Editing a helical minibinder against a thioredoxin family protein

The starting design is an 87-residue, three-helix minibinder that lays its first two helices against a thioredoxin family protein from Nocardioides humi.

Target: MSRGVRSATDRDFADLVLGAATPVLVCFHRGAPAADELDVLARDLPWLTCVRIDMDRWPRTAASYRVTEAPTLVLFQRGAPVLTLAAGQQPTLVRRTVEALAPRP

Starting design: DRPFYDLLQELIRLMNRLYKEADNSDNSEKIDKLLKLFEELMRRVAEAAEGESDEEEEERIRMLLELLLEMMERFLEELEAEEERDQ

The predicted pose of the binder on its target:
């Protein structure tokens, strides 16, 4: 059973995300994490590893991937970013694109 | 891999604009058809990324993504022309 969304830091991002054997959806956020879109995706797509990272507390990771807006979703596969969904994307588009690129095994 | 990334980013941007521009019911069926085509091509991109495709399949996928991008651009132009006439 999926446990929902994990929180990352600049220190453990590589282990949690780049070292993962399965696709990882990362939410770069500011302030208190929004408990909606990423939590819904983690619940509805339980094969997907979902991670959030606070850009204000941990700015080096966001800078490394040139993420400047919050929230920004980045899908990682095999240690590489394969899709970036910036703020303001339609929720249906977000869900369908993530599911299509990271389908149920 | 990287060639698909840039095309996918552009397609996502255009699809998001289509959702915003076609907020009424008359265009919802066309949007749904474009989204279904986009989803199918994305599944094929995922298969290619797993190394299950040869160069001919990857070229075919790229050609289909470019065609879809042109279809979305054309539809956006139609929606924008309708908006200008309504103003």
């Amino acid at each position: 059973m999926s446990r929902g969304v994990r929180s990352a830091t600049d220190r453990d991002f590589a282990d949690l995300v780049l070292g993962a054997a399965t696709p990882v959806l990362v939410c770069f956020h500011r302030g208190a994490p929004a408990a909606d879109e990423l939590d819904v995706l983690a619940r509805d797509l339980p094969w997907l590893t979902c991670v959030r990272i606070d850009m204000d507390r941990w700015p080096r990771t966001a800078a490394s991937y040139r993420v400047t807006e919050a929230p920004t979703l980045v899908l990682f596969q095999r240690g590489a970013p394969v899709l970036t969904l910036a703020a303001g994307q339609q929720p249906t588009l977000v869900r369908r694109t993530v599911e299509a690129l990271a389908p149920r095994p | 891999d990287r060639p698909f990334y840039d095309l996918l980013q552009e397609l996502i941007r255009l699809m998001n604009r289509l959702y915003k521009e076609a907020d009424n019911s008359d265009n919802s069926e066309k949007i749904d058809k474009l989204l279904k085509l986009f989803e199918e091509l994305m599944r094929r991109v995922a298969e290619a990324a797993e190394g299950e495709s040869d160069e001919e399949e990857e070229e075919r996928i790229r050609m289909l993504l470019e065609l879809l991008l042109e279809m979305m651009e054309r539809f956006l132009e139609e929606l924008e022309a309708e908006e200008e006439r309504d103003q």

Binder helix 1 follows the target strand around V82 to L85 and reaches the loop at Q89 and Q90. Binder helix 2 covers the target helix bearing L93, R96, T97, A100 and L101. Every structure and change in binding here is a computed prediction, and nothing has been measured. Each candidate is compared with its parent, the best design so far.

1. What does I12L/M42W do, when I12 touches target L83 and L85, and M42 rests on target T97, A100 and L101? The candidate ranks lower, and the parent stays. It has no reliable pose to inspect. Tryptophan may be too bulky here, but either edit could be responsible.

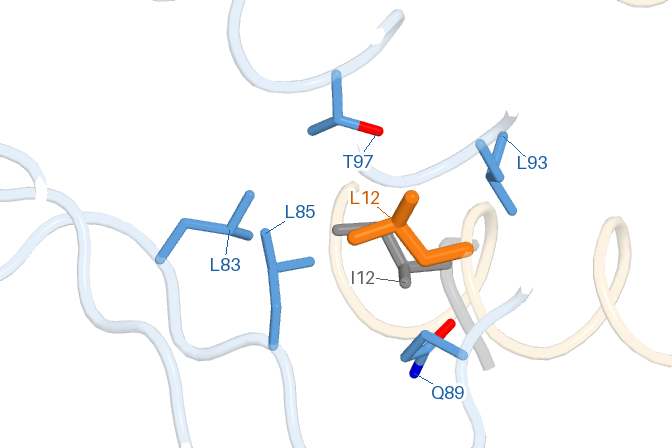
I12L is shown near target L83, L85 and L93, with the old side chain gray, the new one orange and target residues blue. In every panel, a dashed line is a polar contact in that particular model; only those that persist from model to model count as bonds in the text.

2. How about D1M/I12V, which changes a terminus with no steady contact and shortens that same isoleucine? Predicted affinity is higher, and both edits carry forward. V12 still touches target L83 and L85, M1 finds no steady partner, and binder Y5 gains target P81. Valine may preserve a useful branched shape, though its effect is not isolated.

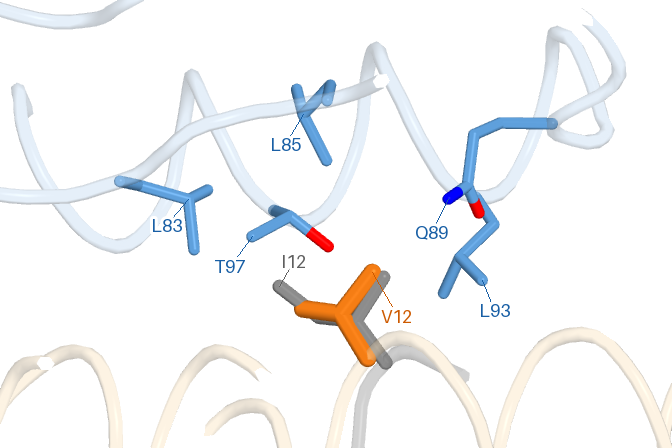
I12V is shown with target L83, L85 and L93.

3. Binder Q9 and N16 hydrogen-bond to the backbone of target T84 and Q90, respectively, so what follows from Q9F/N16L? The modelled interaction gets much weaker, and the candidate cannot be placed with confidence. Neither new side chain can make those hydrogen bonds, a likely cost.

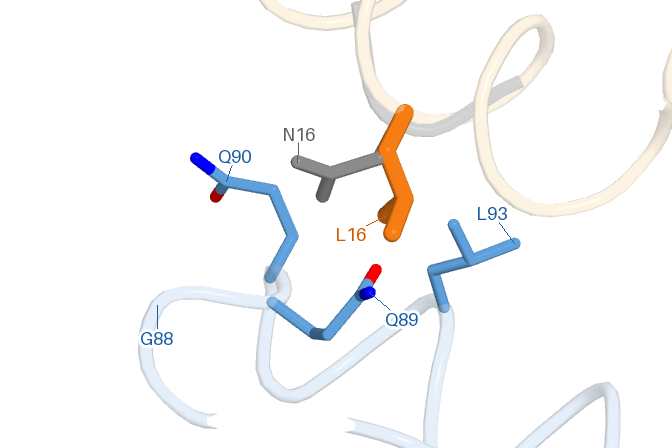
N16L is overlaid on the parent's pose beside target Q89, Q90 and L93.

4. What of Q9H/M42Q, altering the link to target T84 and the methionine against target A100 and L101? It scores far below the parent, with no dependable pose. Histidine may miss the hydrogen-bond geometry, while glutamine brings a polar amide to a nonpolar patch.

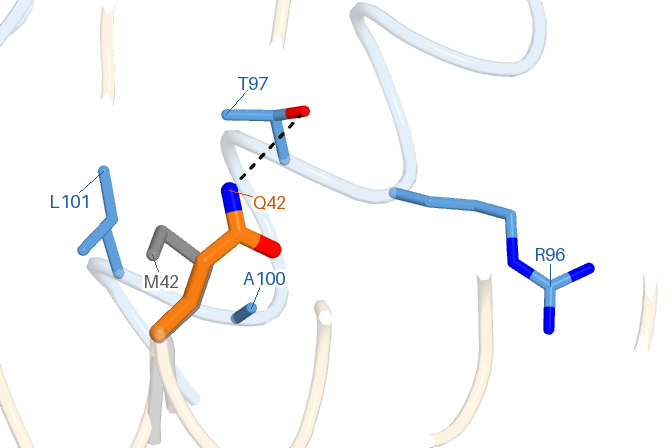
M42Q is shown with target T97, A100 and L101.

5. Binder R2 touches target A80 near the like-charged R78, and Q9 holds target T84, so how does R2V/Q9E fare? It is inferior by the score, and its placement is uncertain. Any relief of repulsion may be outweighed by glutamate's lack of a side-chain hydrogen-bond donor.

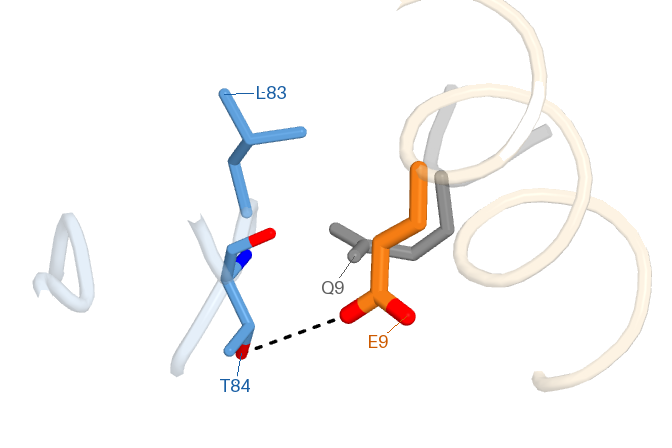
Q9E is shown beside target L83 and T84.

6. What happens with M15F/N16Q, where both old residues touch target L93 and N16 also engages target Q89 and Q90? The ranking is about level, so the parent stays. Both replacements meet L93, and Q16 bonds to the backbone of target A86 instead. Gains and losses elsewhere, including the lost bond from binder Y5 to target T84, may cancel.

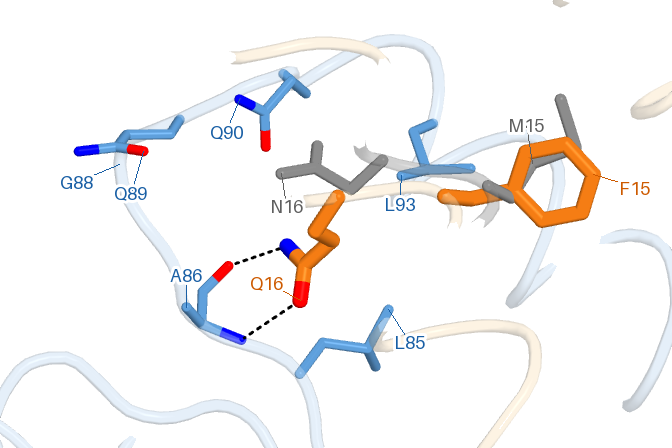
M15F/N16Q is shown among target A86, Q89, Q90 and L93.

7. With K20 against target Q90 and L35 against target R96, where does K20D/L35F land? It ranks higher and becomes the parent. F35 spans target L93 and R96, while D20 only grazes Q90. Binder L8 gains target L101, though some other packing is lost. The broader ring plausibly covers the target helix better, but the edits are not separated.

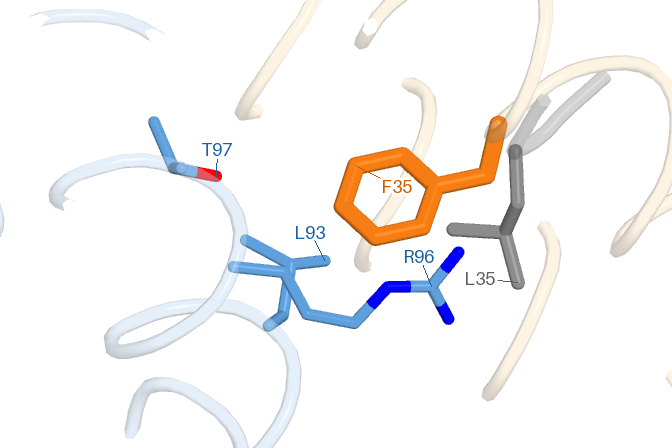
L35F is shown with target L93, R96 and T97.

8. Neither D32 nor L67 steadily touches the target in this parent, so does D32E/L67R matter? The modelled interaction gets stronger, and both edits are kept. E32 forms a salt bridge with target R96, as D32 does in the starting design, while R67 on helix 3 has no steady partner. Glutamate's extra reach may make that bridge easier to hold.

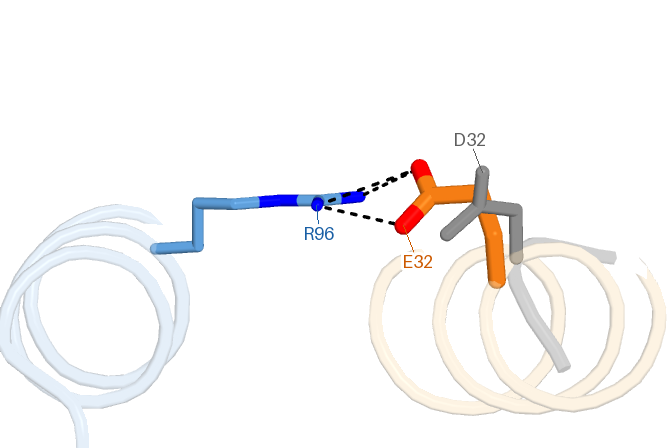
D32E is shown beside target R96.

9. What comes of E32F/E39D, which changes both residues that form salt bridges with target R96? Predicted affinity is far lower, and no trustworthy pose emerges. Removing one charge and shortening the other side chain probably loosens the hold on the arginine.

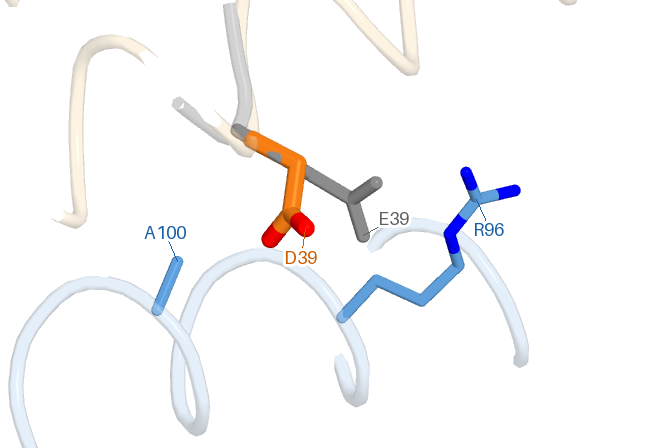
E39D is overlaid on the parent's pose near target R96 and A100.

10. How does M15F/A49S/M63R/E73T do, when M15 just brushes target L93, A49 has a backbone hydrogen bond to target R78, and the other two sit on helix 3 without steady contacts? It scores above the parent, and all four edits carry forward. F15 rests on L93, S49 keeps the backbone bond, and binder Y5 regains target L83 and T84. R63 and T73 stay off the interface. Fuller packing by F15 may help, but that edit also appears in the level result of candidate 6, so credit is uncertain.

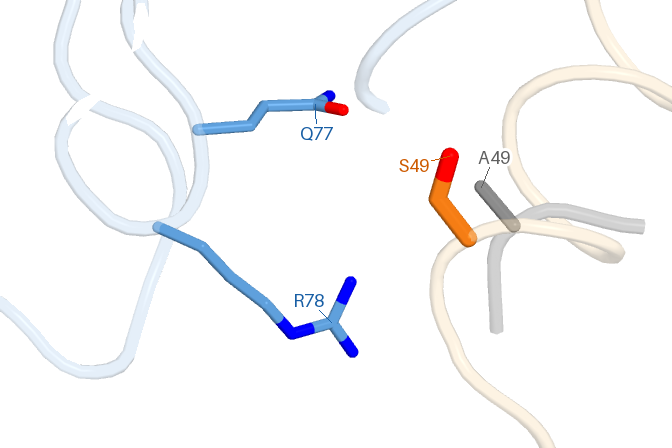
A49S is shown with target Q77 and R78.

11. What about Q9N/S53A, shortening the amide that holds target T84 and changing a loop serine with no steady contact? This candidate ranks lower. N9 bonds to the backbone of target V82 and T84 and touches L83, but binder Y5 loses L83 and T84, and binder N16 loses target L93. The shorter side chain may make its bonds at its neighbours' expense.

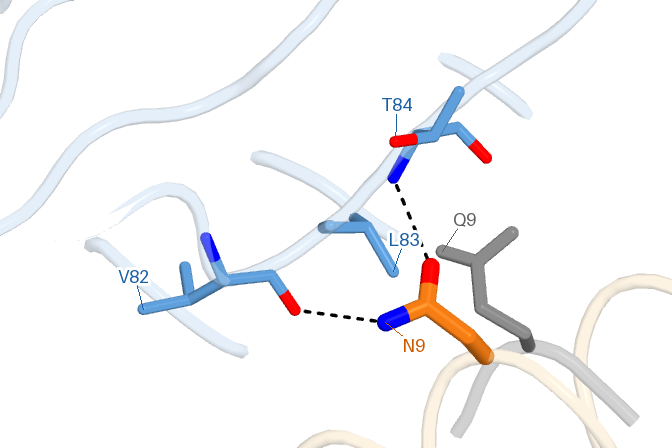
Q9N is shown beside target V82, L83 and T84.

12. Binder D6 has no steady partner and E50 has a backbone hydrogen bond to target R78, so what does D6R/E50A bring? Predicted affinity is about the same, and the parent stays. R6 finds no partner either, and A50 only skims R78, suggesting that the glutamate contributes little.

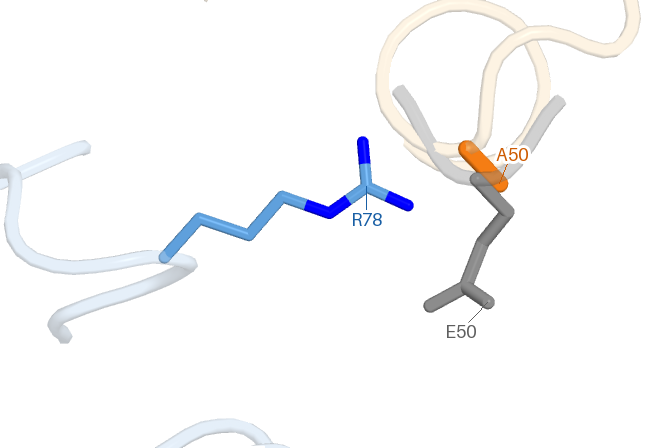
E50A is shown near target R78.

13. And P3K/E50A, pairing that edit beside target R78 with the replacement of a proline outside the interface? It scores level with the parent and is not kept. K3 makes no steady contact, and A50 retains the backbone bond, which apparently needs no glutamate side chain.

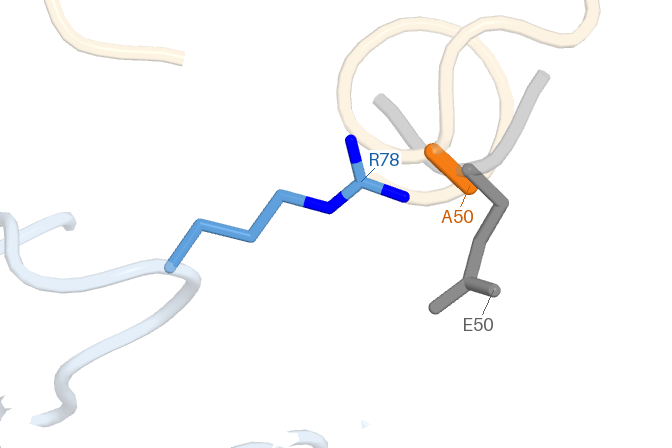
Target R78 is shown alongside E50A.

14. What results from Y5N/F15K/N16D/S49I, given that Y5 lies along target P81 to T84, F15 and N16 share target L93, N16 bonds to target Q89 and Q90, and S49 bonds to target R78? The candidate is far inferior by the score, and its pose is unresolved. Losing two aromatic rings and putting charges near a leucine probably hurts, though no single edit can be blamed.

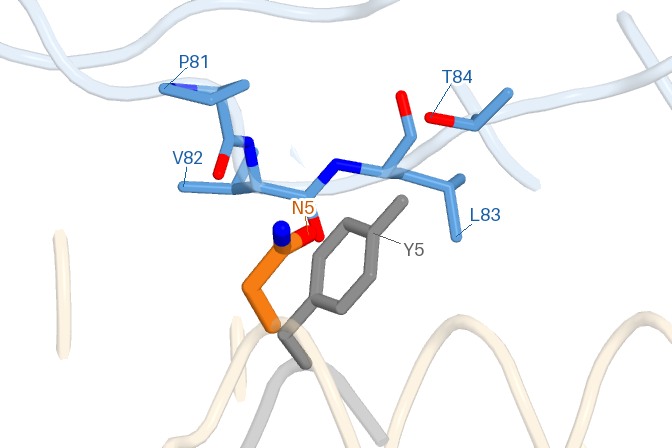
Y5N is shown with target P81, V82, L83 and T84.

15. Where does E50A/D86R fall, changing the neighbour of target R78 and a binder helix 3 aspartate with no steady contact? The modelled interaction is essentially unchanged, and the parent stays. A50 keeps the backbone bond and R86 does not engage the target, so neither acid seems important.

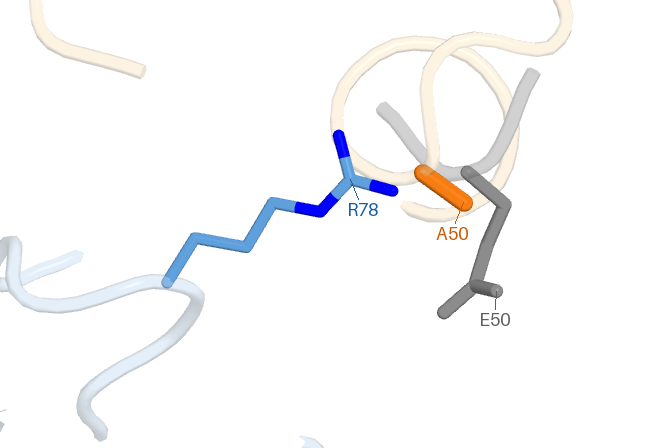
E50A is shown in close-up with target R78.

16. With D20 hydrogen-bonded to target Q90 and E32 paired with target R96, how does D20F/E32Y compare? It ranks far lower. F20 makes only glancing contact with target G88 and Q90, and Y32 has no steady partner. New packing by binder Q9 and Y19 apparently cannot replace the lost polar bonds.

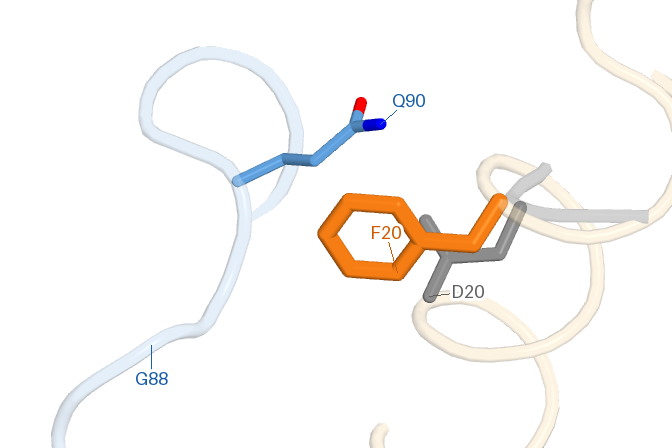
D20F is shown beside target G88 and Q90.

17. What does R43I/A46V do, where R43 leans on target A100 and A46 on target L101 and P103? Predicted affinity is much lower. V46 keeps its partners, but I43 scarcely reaches A100, and binder N16, V45 and S49 lose target L93, L101 and R78, respectively. Two side chains branched close to the backbone may disturb how helix 2 sits.

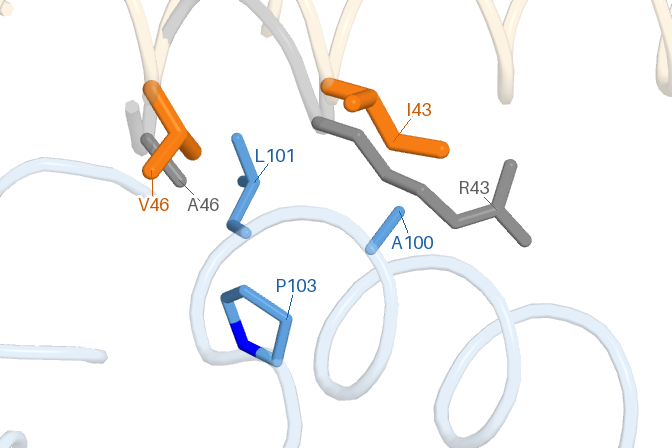
R43I/A46V is shown with target A100, L101 and P103.

The best design overall is candidate 10, which ranks far higher than the start and has a confidently predicted interface. It carries D1M/I12V/M15F/K20D/D32E/L35F/A49S/M63R/L67R/E73T.

Final design: MRPFYDLLQELVRLFNRLYDEADNSDNSEKIEKLFKLFEELMRRVAEASEGESDEEEEERIRRLLERLLEMMTRFLEELEAEEERDQ

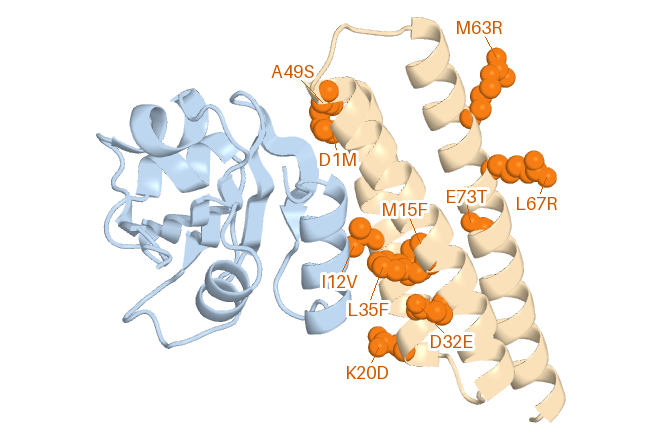
The final complex is shown with the target pale blue, the binder pale orange and side chains that differ from the start as orange spheres.

What, then, does this target want from a binder? Along its strand and loop, the predictions favor tyrosine at binder position 5 and hydrogen-bonding amides at 9 and 16, with glutamine's length at 9. On its helix they favor nonpolar cover: binder F15, Y19 and F35 around target L93, and binder L8, M42, V45 and a small A46 around target L101. They also favor glutamates at 32 and 39 to meet target R96, and accommodate aspartate at 20 beside target Q90.

Binder positions 3, 6, 50 and 86 appear tolerant. The predictions argue against replacing binder Q9, trading the polar contacts for aromatic rings, putting tryptophan or glutamine at 42, or adding branched side chains at 43 and 46. Because every candidate combines edits, these preferences for individual positions remain inferences.